The binder covers a surface formed by two helices of a MarR family transcriptional regulator from Hyphomicrobiales. Alanines, a phenylalanine, a leucine and an isoleucine give this surface a nonpolar middle, bordered by polar and charged residues.

Target sequence: MAQSKRNTTRPSSAAPSKGGAMREADYAALAQFRYQLRTFLAFSEAAAQSAGLTPQQHQALLAIKGLAAPDGASVGDIARFLLIRHHTAVELVDRMAKLKLIGREADPQDARRVLVRLTAKGEQKLRSLSRIHLDELGAAAPALAKILRSFRAKAR

Starting minibinder, 82 residues: MKSYEEIAAEIREEARRAYRELVEKYGPEARERLLRSWLRVAAEILAAEAGEGGEEAELYRRKYEVVARFLRTFDLREFELR

The binder's second helix spans the site, with V41 against the target's A47, S50, A51, L129 and I132. Its first helix runs along the edge, by target E45 and Q49. All structures here are generated by a model, and their effects on binding are predicted, not measured. Each trial edits the template, meaning the best design so far.

## Trial 1: W38K

Introducing W38K into the binder decreases its predicted affinity. W38, on the second helix, lies against target Q49 and S50 and makes a backbone hydrogen bond to S50. The lysine cannot be placed reliably, so the loss of the broad ring is only a likely cause.

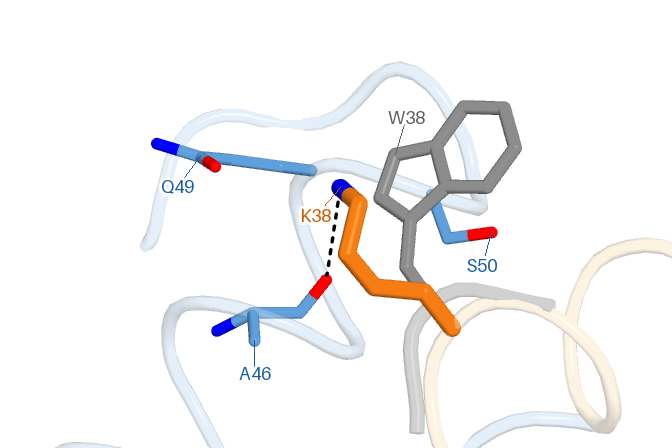
W38K near target A46, Q49 and S50, with the old side chain gray, the new one orange and target residues blue. Here and below, any dashes link polar atoms that lie close in one sampled model; only those that persist from model to model count as bonds in the text.

## Trial 2: S37A

My guess from the modelling is that S37A strengthens binding. Both side chains touch target F43 from the second helix, and binder R33 gains a contact with target T39. Alanine probably suits this nonpolar spot because it has no hydroxyl to bury. S37A joins the template.

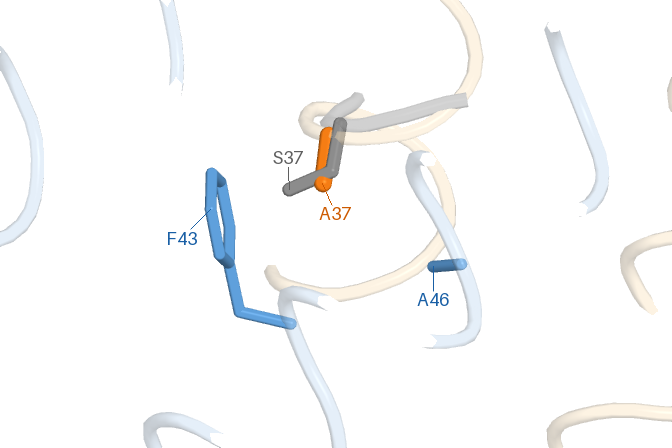
S37A beside target F43 and A46.

## Trial 3: A37I and A42N

When you put A37I and A42N into the binder, predicted affinity roughly holds. I37 reaches target A46 and A47 as well as F43, while N42 hydrogen-bonds to the backbone of target S50. Elsewhere, some packing is gained and some lost, and binder E21 gives up its hydrogen bond to target Q49. These changes may cancel, and neither edit is kept.

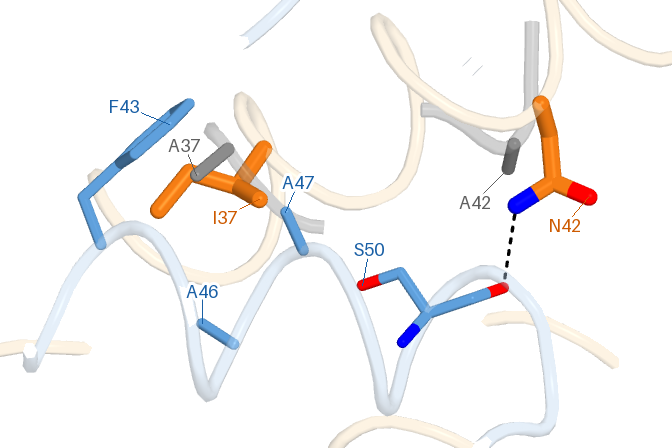
A37I and A42N with target F43, A46, A47 and S50.

## Trial 4: A18R and R40M

The predicted binding verdict on A18R with R40M: much worse. Binder A18, on the first helix, only grazes target Q49, whereas R40 rests on target I132 and forms a salt bridge with E136. Neither replacement has a dependable position. Methionine cannot keep that charge pair, but the added bulk at 18 may also contribute.

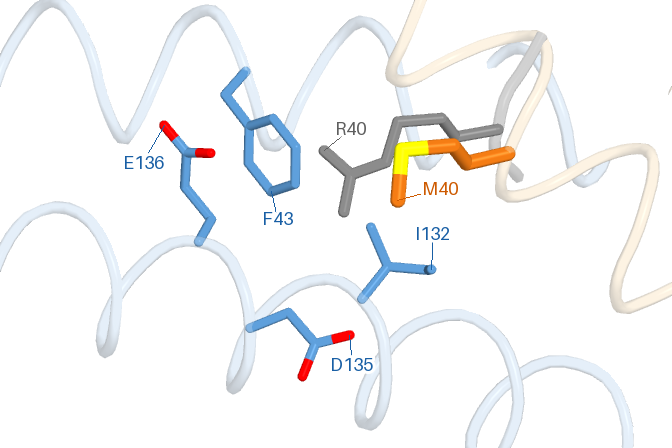
R40M among target F43, I132, D135 and E136.

## Trial 5: L22F

All told, the L22F variant is predicted to bind much as the template does. On the first helix, phenylalanine keeps leucine's contact with target A46 and adds Q49, while binder V41 picks up target A51. There seems to be room for a ring but little reward, so L22 stays.

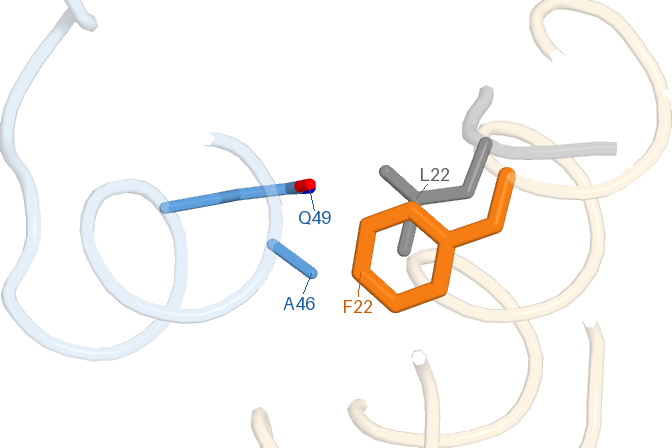
L22F next to target A46 and Q49.

## Trial 6: E44L

In the calculations, E44L appears to compromise binding. E44, on the second helix, forms a salt bridge with target R131 and leans on I132. The leucine's placement is uncertain, but it has no charge to offer the arginine, which plausibly explains the decline.

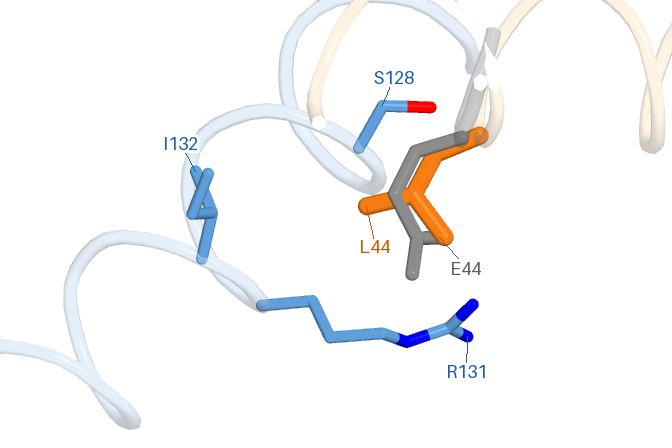
E44L facing target S128, R131 and I132.

## Trial 7: R33Y and E44L

Introducing R33Y and E44L together lowers computed affinity. Y33 keeps the arginine's contact with target T39, adds F43 and E136, and hydrogen-bonds to the latter. L44 touches target I132, but the salt bridge to R131 is gone. Since E44L also fares worse alone, the tyrosine's own effect remains open.

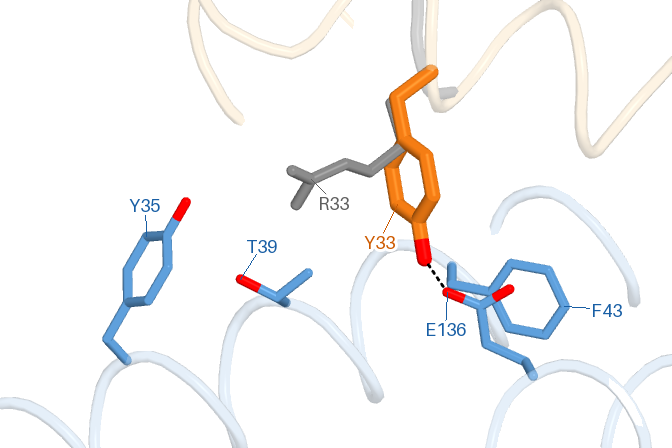
R33Y with target Y35, T39, F43 and E136.

## Trial 8: I45A

My reading of the prediction is that I45A weakens binding. I45, on the second helix, covers target A51. The model does not settle on a position for the alanine, though a lone methyl group would probably leave that nonpolar spot less well covered.

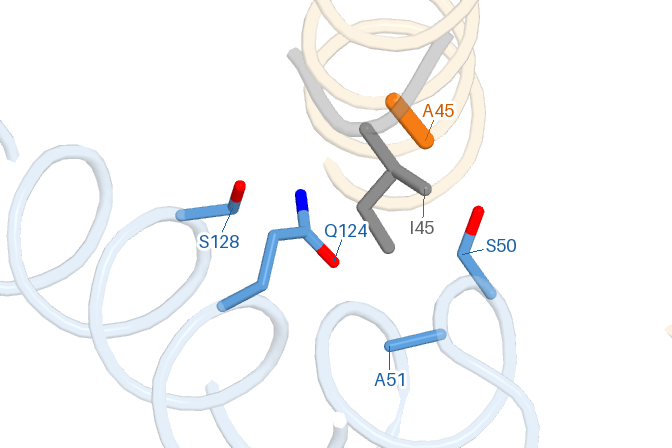
I45A near target S50, A51, Q124 and S128.

## Trial 9: L22Q and W38R

When you put L22Q and W38R into the binder, predicted affinity falls sharply. In the template, L22 meets target A46, and W38 lies over target Q49 and S50. Neither new side chain is modelled with certainty. Making both residues more polar probably undermines this packing, though their shares cannot be separated.

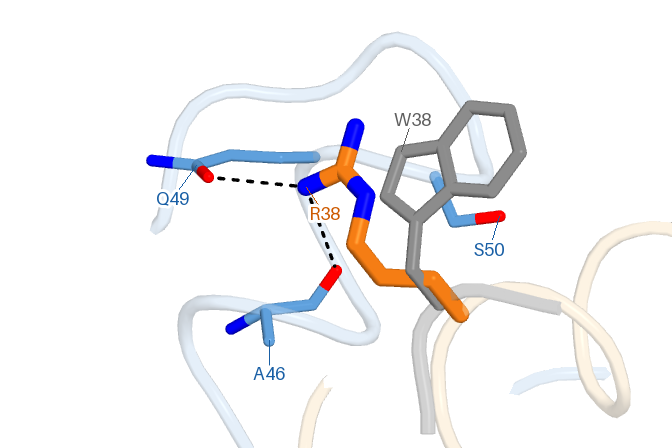
W38R beside target A46, Q49 and S50.

## Trial 10: E21R and R40V

For E21R with R40V, the computed verdict is far weaker binding. The edits remove binder E21, which hydrogen-bonds to target Q49, and binder R40, which touches target I132 and pairs with E136. The new contacts are unclear. Both trials that replace R40 fare badly, suggesting that it matters, but neither isolates it.

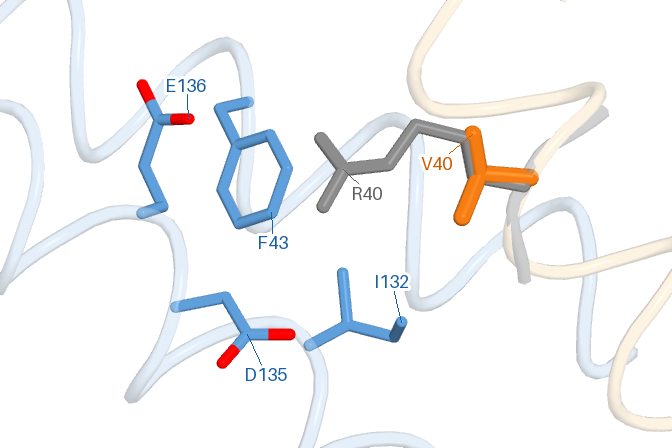
R40V among target F43, I132, D135 and E136.

## Trial 11: A42R

Overall, the binder's A42R variant is expected to bind more strongly. This second-helix position already hydrogen-bonds to target S50 through its backbone. Arginine keeps that bond and adds one to the backbone of S50, which its long side chain and hydrogen-bond donors are well suited to reach. That is the likely source of the gain, and A42R is carried forward.

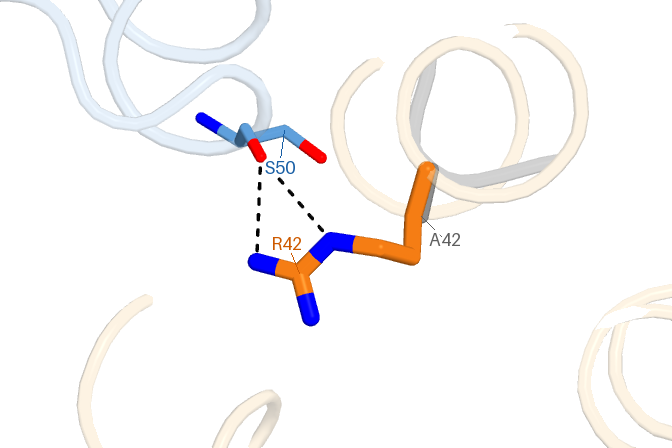
The binder's A42R edit next to target S50.

## Trial 12: A30P and L34M

Going by the model, A30P with L34M appears to boost binding. In the binder's loop, A30 has no lasting contact, whereas P30 rests on target A42. M34 touches target A42 and A46, as leucine does. Binder E29 gains a hydrogen bond to target Y35, while binder L22 and R33 now meet target E45 and F43, respectively. Proline may steady the loop and flexible methionine may fit more closely, but the credit belongs to the pair. Both enter the template.

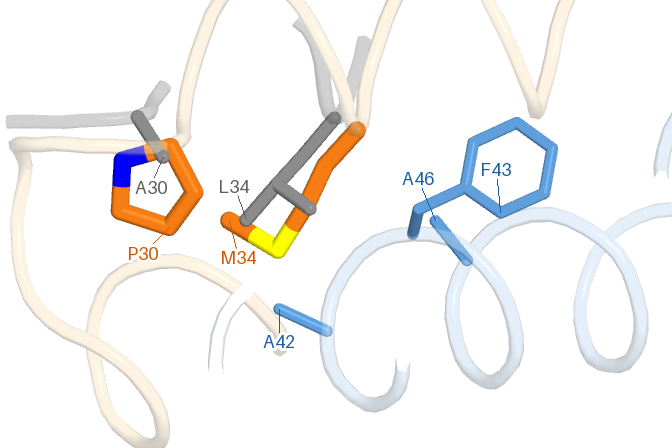
L34M and A30P with target A42, F43 and A46.

## Trial 13: E44N

Introducing E44N reduces the binder's modelled affinity. Asparagine stays against target S128 and hydrogen-bonds to its backbone, but loses the salt bridge to R131 and the contact with I132. With both a nonpolar and a neutral polar replacement falling short, the negative charge looks important.

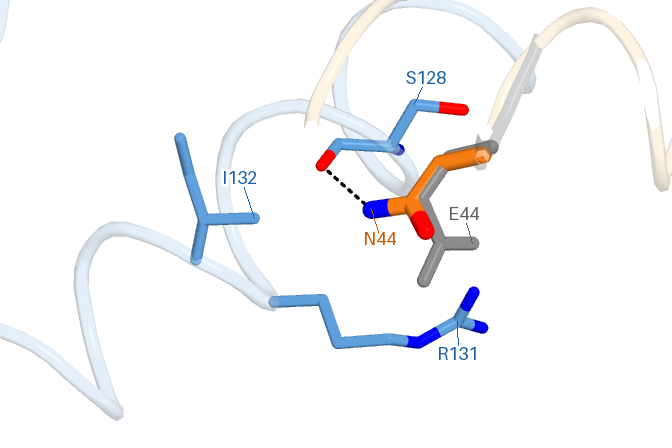
E44N facing target S128, R131 and I132.

## Trial 14: W38F

I expect from the modelling that W38F weakens binding greatly. Phenylalanine preserves both the packing and the backbone hydrogen bond with target S50. Target Q49 trades binder L22 for A18, and binder Y26 reaches target L41. These modest shifts do not explain so large a drop.

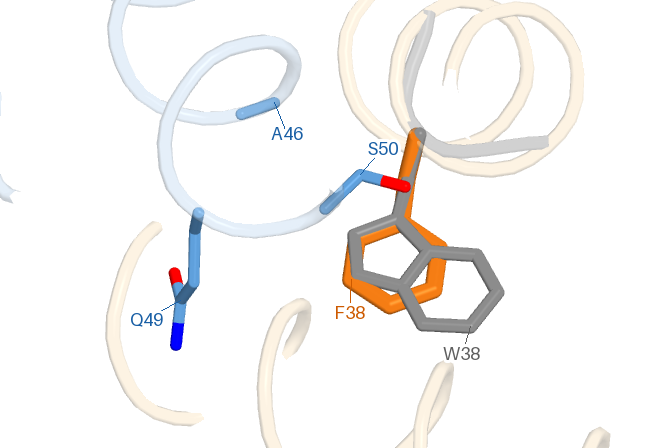
W38F beside target A46, Q49 and S50.

## Trial 15: I45R and E49Q

With I45R and E49Q in the binder, computed affinity falls steeply. R45 still touches target A51 and hydrogen-bonds to the backbone of S50, but brings a positive charge close to target K125. Binder position 49 loses its faint contact with target Q124, while binder A37 and A48 part from target A47 and Q124, respectively. Repulsion and looser packing are plausible causes, though neither edit is tested alone.

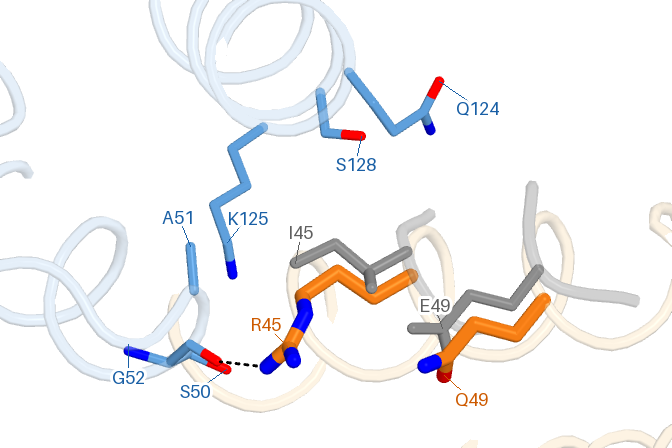
I45R and E49Q near target S50, A51, Q124 and K125.

## Trial 16: A37L

The predicted binding verdict on A37L: greatly worsened. Leucine touches target F43 and A47 just as alanine does, but binder E29, P30 and R33 lose their respective contacts with target Y35, A42 and F43. Leucine may wedge the loop end away. Size alone is an incomplete explanation, since isoleucine is tolerated alongside A42N in an earlier template.

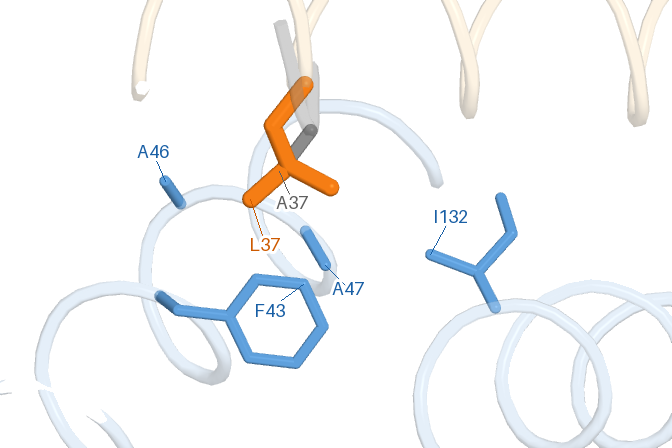
A37L among target F43, A46, A47 and I132.

## Trial 17: M34I

On balance, the M34I variant is predicted to bind more weakly. Both residues contact target A42 and A46, but with isoleucine, binder A37 no longer meets target A47. A side chain that branches close to the backbone may adapt less easily to these small residues.

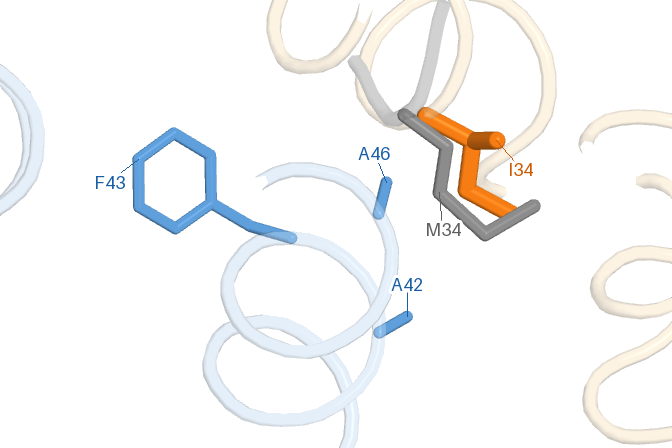
M34I against target A42, F43 and A46.

## Trial 18: E21F

As computed, E21F appears to be about neutral for binding. Glutamate's hydrogen bond to target Q49 disappears, and the ring only brushes target E45 and Q49. That bond at the rim probably contributes little. The template keeps E21.

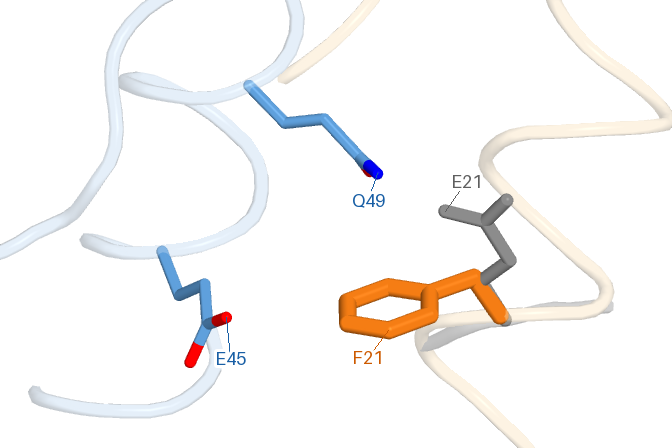
E21F next to target E45 and Q49.

## Trial 19: W38S

Introducing W38S greatly decreases predicted affinity. The template's tryptophan sits against target S50 and hydrogen-bonds to it through the backbone. Where the serine would sit is unresolved, but so small a side chain is unlikely to replace the ring's surface.

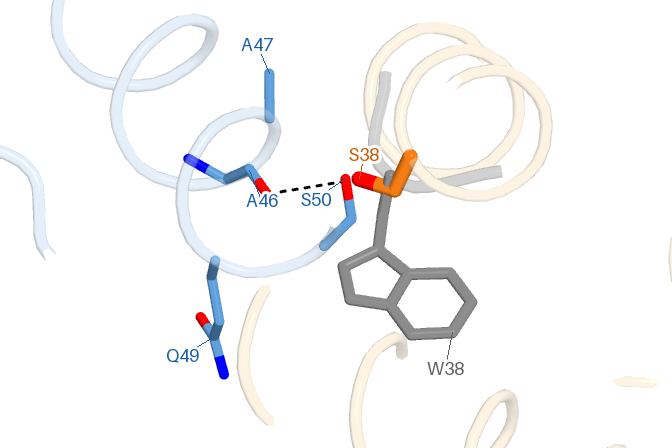
W38S near target A46, A47, Q49 and S50.

## The resulting design

The best design is the template from trial 12, carrying A30P, L34M, S37A and A42R. It is predicted to bind far better than the start, and its interface is modelled with confidence.

Final sequence: MKSYEEIAAEIREEARRAYRELVEKYGPEPRERMLRAWLRVRAEILAAEAGEGGEEAELYRRKYEVVARFLRTFDLREFELR

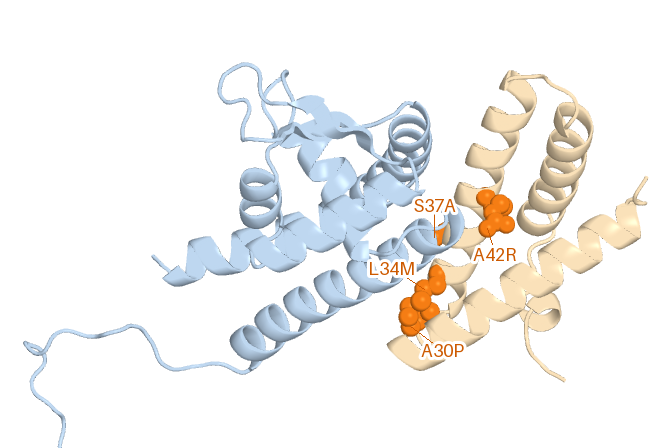
The whole final complex, with the target pale blue, the binder pale orange and the side chains that differ from the start as orange spheres.

The predictions favor a second helix that lays nonpolar side chains across the middle of the site: methionine at 34 over target A42 and A46, alanine at 37 against target F43 and A47, and isoleucine at 45 on target A51. Binder V41 is central but untested. The clearest preference is for tryptophan at 38, beside target S50, where every replacement tried fares worse, even phenylalanine.

Around this core, they favor binder R42 reaching the backbone of target S50 and binder E44 pairing with target R131. Binder R40, which pairs with target D135 in the final model, and the loop's P30 also look worth keeping, although the evidence for each comes from paired edits. The first helix tolerates phenylalanine at 21 or 22, with no clear gain.

The predictions argue against serine or leucine at binder position 37, isoleucine at 34, removing the charge at 44, and shrinking 45. More tentatively, they also disfavor a positive charge at 45, where it sits close to target K125.